# Side-chain replacements in a nanobody against an SRPBCC domain-containing protein

The target was an SRPBCC domain-containing protein from a Flavobacteriales bacterium.

Target sequence: MKTSSFKLQVTVHTTPQVIYDLLMDAKKHSALIGSKVKISQKVGGMFEVYDGYAHGVNLQLLPGQRIVQTWRANEAKWPKDHFSSIRFELQAIGKGRTRIVFHHKHVPADLVDNFKSGWREFYWEPLKAMFNT

Starting nanobody, numbered sequentially along the chain: QVQLQESGGGLVQAGGSLRLSCAASGTLSNVHYMGWYRQAPGKEREFVAAINKLGYTLYADSVKGRFTISRDNAKNTVYLQMNSLKPEDTAVYYCAVVLRDAVTRRLVTYWGQGTQVTVSS

All structures and changes in binding came from computation, not from measurement.

## 1. p.Tyr33Leu+p.Leu58Ala

The variant p.Tyr33Leu+p.Leu58Ala, altered in CDR1 and CDR2, was expected to be a weaker binder than the starting design. Neither molecule could be placed reliably on the target, so contacts could not explain the decline, and the two replacements could not be separated. The starting design remained the incumbent, the best design so far.

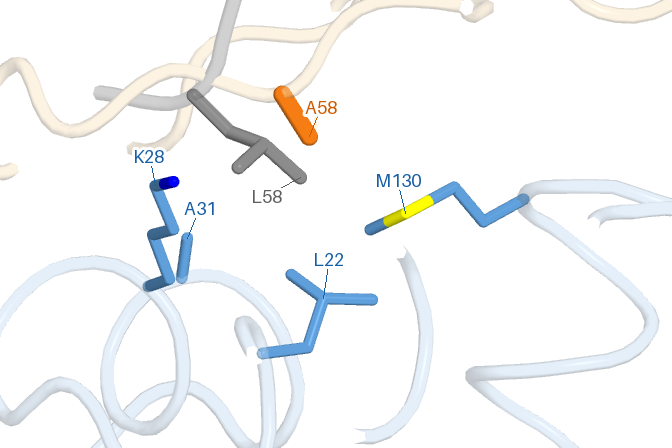
Replacement p.Leu58Ala, with the old side chain in gray, the new one in orange, and target Leu22, Lys28, Ala31 and Met130 in blue. In every panel, a dashed line is a polar contact in that particular model; the text follows the consensus of the predictions, so the two can differ.

## 2. p.Tyr56Asn

With p.Tyr56Asn in CDR2, the nanobody was far more likely to bind, by the model, and this variant became the incumbent. It adopted a defined position, in which binder Asn56 lay against the target's helical Lys27, Ser30 and Ala31 and hydrogen-bonded to Ser30. A small amide plausibly suited this partly polar surface, but without earlier contacts for comparison, the size of the gain went unexplained.

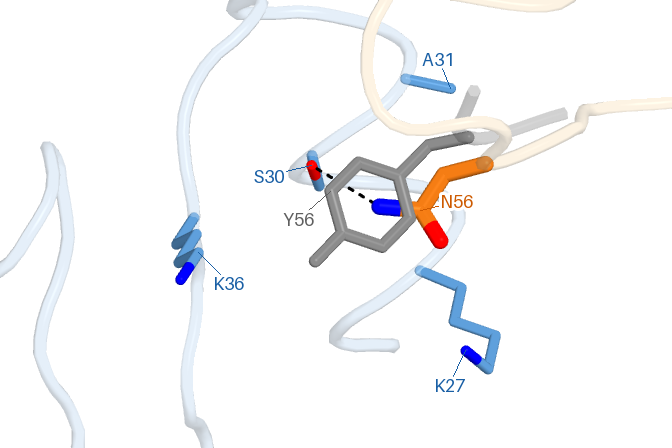
Replacement p.Tyr56Asn beside target Lys27, Ser30, Ala31 and Lys36.

## 3. p.Tyr33Phe

The CDR1 replacement p.Tyr33Phe was expected to give a much stronger binder and was carried forward with Asn56. Binder Tyr33 had rested against target Met130 and hydrogen-bonded to its backbone, whereas Phe33 kept only the packing. Since the residues differ by just a hydroxyl, that group may have cost more to bury or position than its hydrogen bond returned.

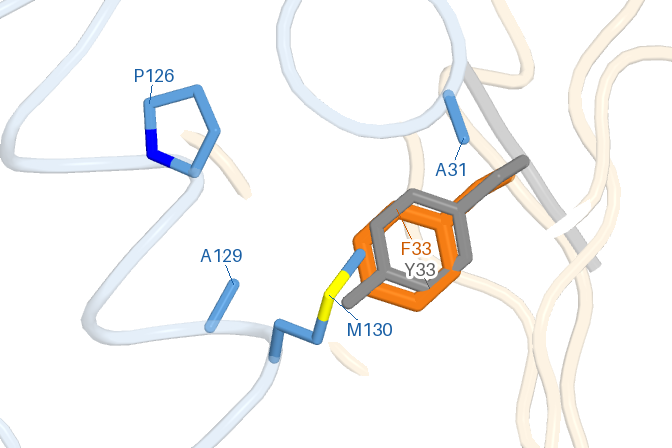
Replacement p.Tyr33Phe with target Ala31, Pro126, Ala129 and Met130.

## 4. p.Leu54Val

By the model, p.Leu54Val made binding far less likely, and the incumbent stood. In CDR2, Leu54 had leaned on Ser35 in a target loop. Val54 only grazed target Ser30, and binder Asn56 lost its packing against that serine. The shorter, beta-branched valine probably could not reach the loop and may have shifted its neighbors.

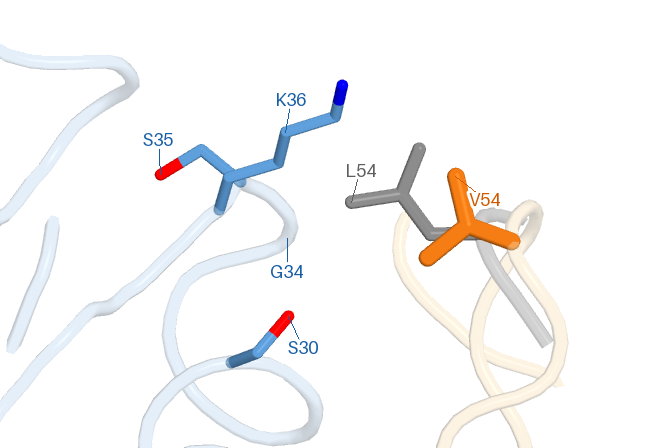
Replacement p.Leu54Val near target Ser30, Gly34, Ser35 and Lys36.

## 5. p.Asn52Thr+p.Thr109Ser

A much weaker binder was expected from p.Asn52Thr+p.Thr109Ser, which was dropped. In the incumbent, Asn52 of CDR2 hydrogen-bonded to the backbone of target Ser30 and sat against Ala31, while Thr109 of CDR3 scarcely reached target Ala129. The variant had no dependable placement. Loss of the amide seemed the likelier cause, although neither replacement was tested alone.

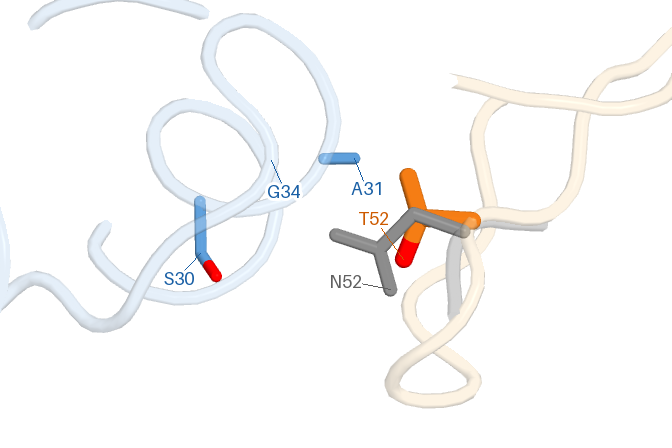
Replacement p.Asn52Thr with target Ser30, Ala31 and Gly34.

## 6. p.Leu58Arg

The model rated p.Leu58Arg far less likely to bind than the incumbent, which was retained. Leu58 of CDR2 had nestled among target Leu22, Lys28 and Met130, but with arginine no reliable complex emerged. A long, positively charged side chain was presumably ill suited to a largely nonpolar patch bordered by a lysine.

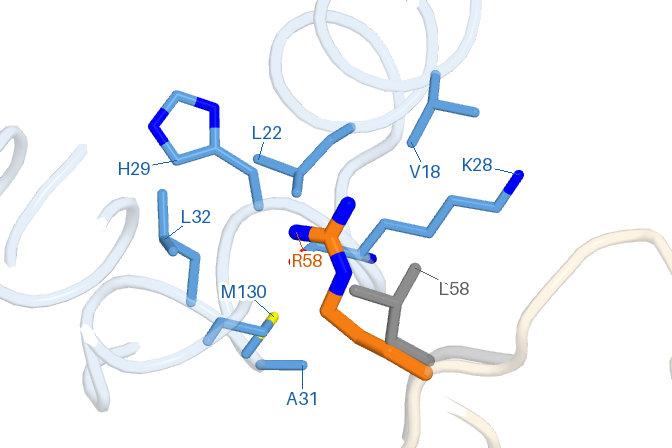
Variant p.Leu58Arg laid onto the earlier design's pose, with target residues including Leu22, Lys28 and Met130.

## 7. p.Arg105Asp+p.Arg106Ile

The CDR3 variant p.Arg105Asp+p.Arg106Ile was expected to be a far weaker binder and was not kept. Binder Arg105 had formed a salt bridge with target Glu121, and binder Arg106 had both lain against and paired with target Glu125. Asp105 instead brought a negative charge close to Glu121, while Ile106 made no lasting contact. Poorer charge complementarity probably explained the result, though each replacement's share was unknown.

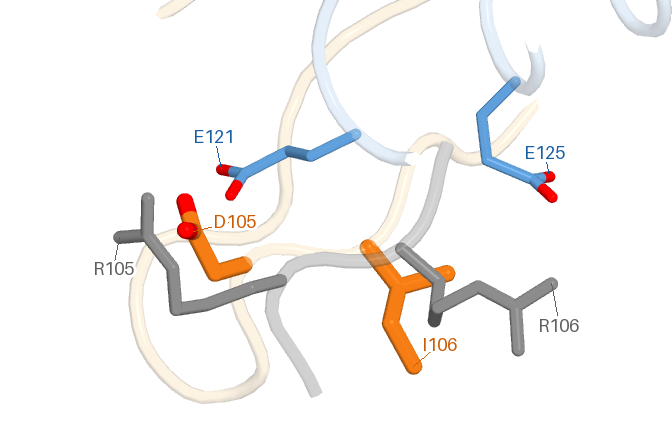
Replacements p.Arg105Asp+p.Arg106Ile with target Glu121 and Glu125.

## 8. p.Leu58Phe

With p.Leu58Phe, binding was less likely, by the model, so leucine stayed. The ring kept the contacts of binder Leu58 with target Leu22, Lys28 and Met130, and also reached target Val18 and Phe131. These broader contacts did not account for the decline. One possibility was that the rigid ring fitted the patch less comfortably than leucine.

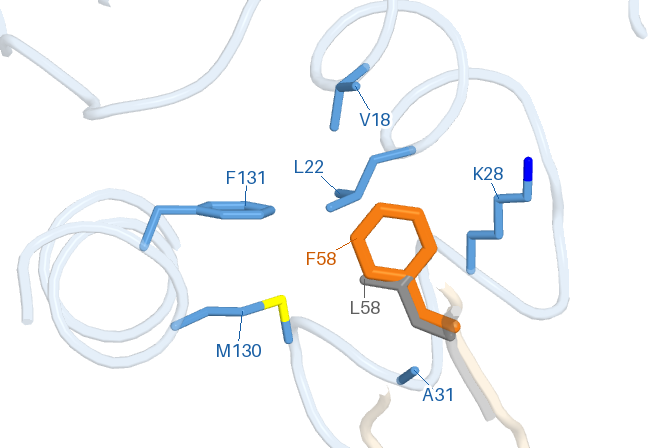
Replacement p.Leu58Phe among target Val18, Leu22, Lys28, Met130 and Phe131.

## 9. p.Arg100Gln

The replacement p.Arg100Gln was expected to yield a much weaker binder, leaving the incumbent in place. Arg100 of CDR3 had formed salt bridges with target Glu121 and Glu125 and a hydrogen bond to the Glu121 backbone. Neutral Gln100 offered only a hydrogen bond to Glu121, and binder Arg106 also lost its salt bridge to Glu125. Arg100 therefore appeared to organize a wider charged network.

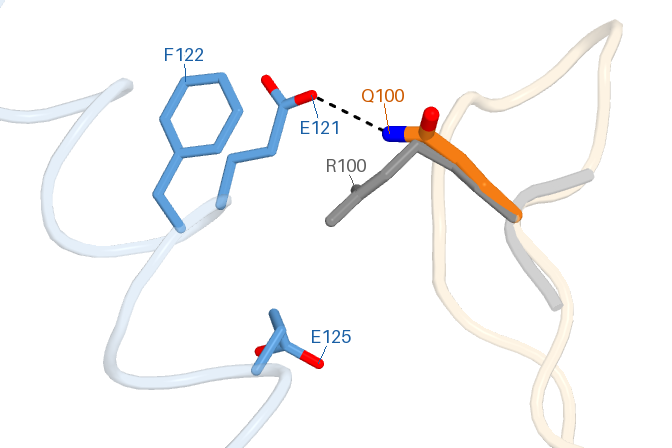
Replacement p.Arg100Gln beside target Glu121, Phe122 and Glu125.

## 10. p.Asn56Tyr+p.Thr57Phe

The CDR2 variant p.Asn56Tyr+p.Thr57Phe was more likely to bind, by the model, and became the incumbent, with Phe33 retained. The restored Tyr56 covered target Lys27, Ser30 and Ala31 as asparagine had, without the hydrogen bond to Ser30. Binder Thr57 had brushed target Lys27, Lys28 and Ala31, and Phe57 brushed only Ala31.

Elsewhere, binder Phe33 gained packing against target Ala129, and binder Asn52 exchanged its packing against target Ala31 for a hydrogen bond to that residue's backbone. The benefit may thus have come from a subtle reseating of the nanobody, which could not be credited to either replacement alone.

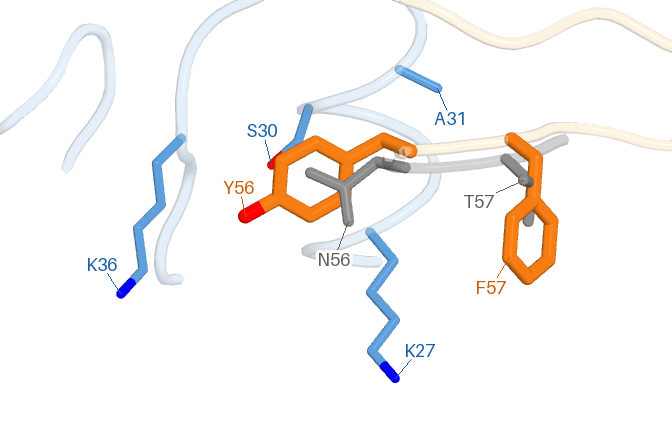
Replacements p.Asn56Tyr+p.Thr57Phe with target Lys27, Ser30, Ala31 and Lys36.

## 11. p.Arg106Leu

By the model, p.Arg106Leu was about as likely to bind as the incumbent, which was kept. Binder Arg106 now rested against target Glu125 without a salt bridge, and Leu106 made only glancing contact there. Binder Arg105 gained packing against target Glu121, while binder Val98 lost it against target Ala129. These changes may have offset each other, and Arg106 seemed dispensable in this background.

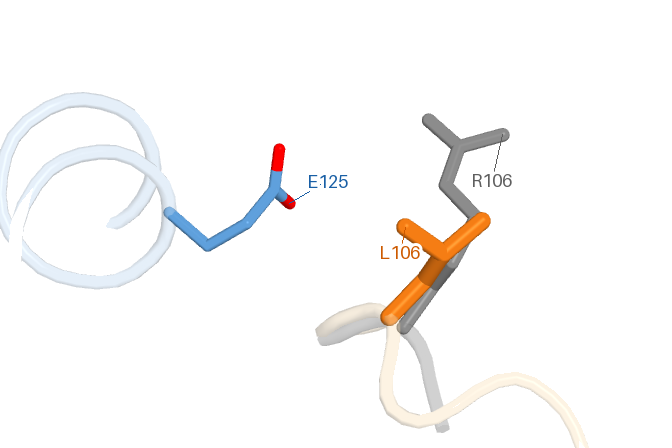
Replacement p.Arg106Leu next to target Glu125.

## 12. p.Val98Met

The variant p.Val98Met was expected to be a far weaker binder and was discarded. Val98 of CDR3 had sat against Ala129 on a target helix, whereas the methionine variant could not be positioned with confidence. The longer side chain may have lacked room where the two proteins approached closely.

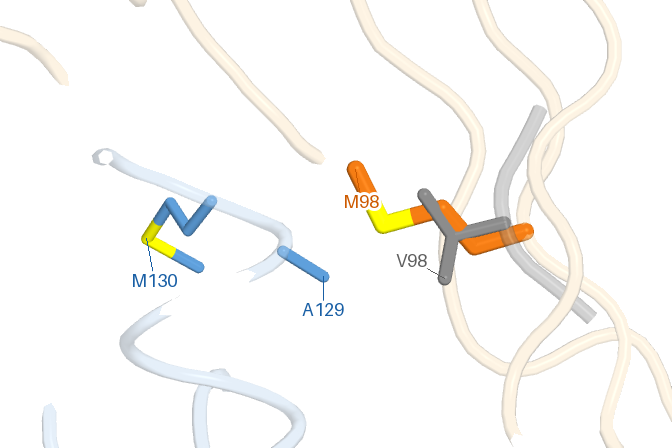
Replacement p.Val98Met with target Ala129 and Met130.

## 13. p.Arg106Lys+p.Leu107Ala

Together, p.Arg106Lys+p.Leu107Ala made binding far less likely, by the model, and neither was adopted. Binder Lys106 preserved the packing against target Glu125. Binder Ala107 still touched Glu125 and hydrogen-bonded to it through its own backbone, but lost leucine's contact with target Pro126.

In CDR1, His32 lost its hydrogen bond to the backbone of target Leu32 and its contact with target Ile33, and binder Phe33 parted from target Ala129. Leucine's bulk may have helped seat both loops, though its effect was not isolated.

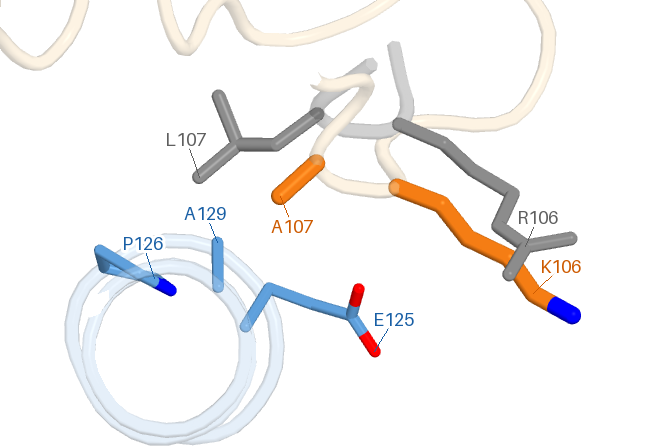
Replacements p.Arg106Lys+p.Leu107Ala with target Glu125, Pro126 and Ala129.

## 14. p.Arg100Tyr

A weaker binder was expected from p.Arg100Tyr, so arginine was retained. Binder Tyr100 still lay against target Glu121 and hydrogen-bonded to it, but the salt bridges to Glu121 and Glu125 were gone. Binder Arg105 gained packing against Glu121, and binder His32 lost it against target Pro126. As with glutamine, the missing charge was the probable cause, perhaps cushioned here by the ring's packing.

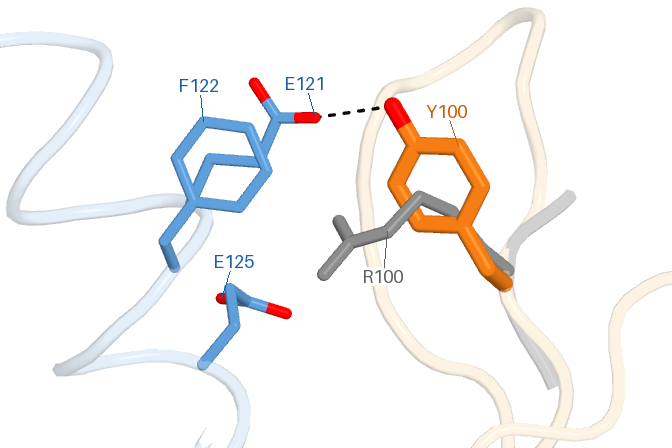
Replacement p.Arg100Tyr near target Glu121, Phe122 and Glu125.

## 15. p.Asn52Ile

The model found p.Asn52Ile much less likely to bind, and the incumbent was unchanged. Binder Asn52 had hydrogen-bonded to the backbone of target Ser30 and Ala31, and the variant gave no trustworthy complex. Isoleucine's side chain cannot form such bonds. The earlier variant containing Thr52 was also consistent with a need for asparagine's amide and shape.

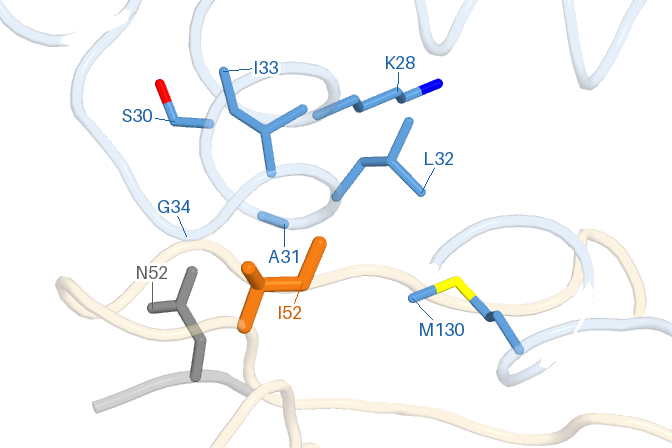
Variant p.Asn52Ile laid onto the earlier design's pose, with target residues including Ser30, Ala31 and Gly34.

## 16. p.Phe33Thr+p.Tyr56Asn

The combination p.Phe33Thr+p.Tyr56Asn was expected to be a much weaker binder and was set aside. Binder Phe33 had covered target Ala129 and Met130, and binder Tyr56 had covered target Lys27, Ser30 and Ala31. The variant's placement was uncertain. Because Asn56 had been accommodated earlier, loss of the Phe33 ring was the more plausible cause, although that earlier background lacked Phe57.

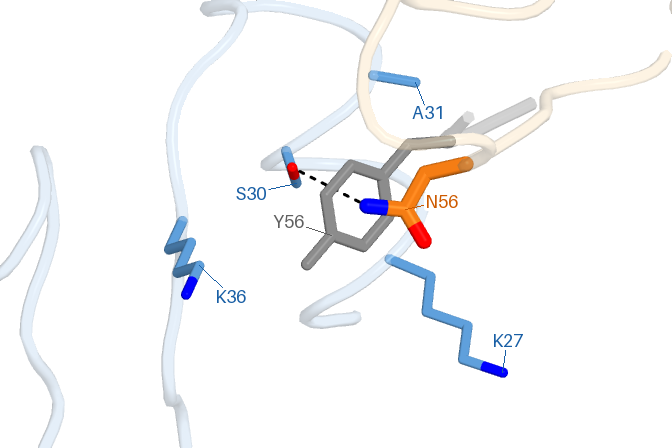
Replacement p.Tyr56Asn with target Lys27, Ser30, Ala31 and Lys36.

## 17. p.Leu58Pro

After p.Leu58Pro, the nanobody was far less likely to bind, by the model, and the incumbent stayed. Binder Leu58 had contacted target Leu22, Lys28, Ala31 and Met130, whereas the variant found no convincing position. Proline has less reach and no backbone amide hydrogen, so it may have both vacated the patch and distorted the strand.

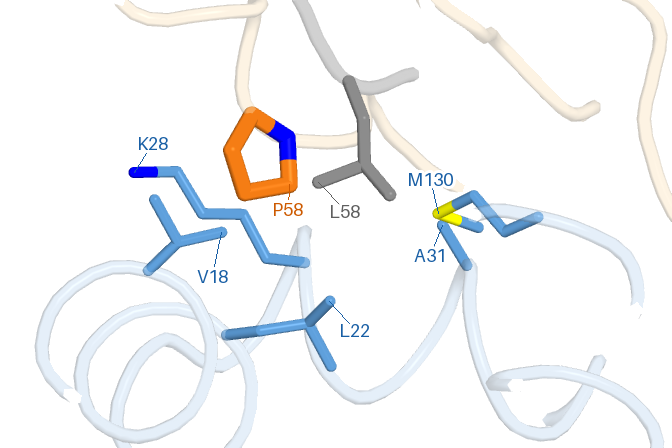
Replacement p.Leu58Pro among target Val18, Leu22, Lys28, Ala31 and Met130.

## Final design and predicted preferences

The best design was variant 10, which was expected to be a far stronger binder than the start. Because position 56 had returned to tyrosine, its net change was p.Tyr33Phe+p.Thr57Phe.

Final sequence: QVQLQESGGGLVQAGGSLRLSCAASGTLSNVHFMGWYRQAPGKEREFVAAINKLGYFLYADSVKGRFTISRDNAKNTVYLQMNSLKPEDTAVYYCAVVLRDAVTRRLVTYWGQGTQVTVSS

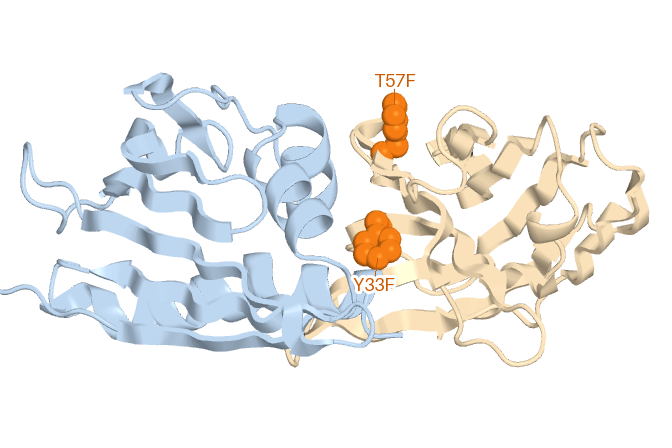
The final complex, with the target in pale blue, the binder in pale orange and the side chains of p.Tyr33Phe+p.Thr57Phe as orange spheres.

The predictions favored closely fitted nonpolar side chains around target Ala129 and Met130: phenylalanine at binder position 33, leucine at 58 and valine at 98. The untested framework residues Tyr37 and Phe47 also contacted Met130. Along target Lys27 to Ser35, the preference was for binder Asn52 to bond to the backbone and Leu54 to reach the loop, with Tyr56 and Phe57 favored as a pair. At target Glu121 and Glu125, the predictions favored positive charge, most clearly binder Arg100 and probably Arg105, with Leu107 extending to target Pro126. Binder position 106 tolerated leucine.

The changes to avoid, by the model, were charge, an aromatic ring or proline at binder position 58, a longer side chain at 98, a shorter one at 54, loss of the amide at 52 and a neutral residue at 100. Paired replacements also argued, less directly, against an acid at 105 and small side chains at 33 or 107.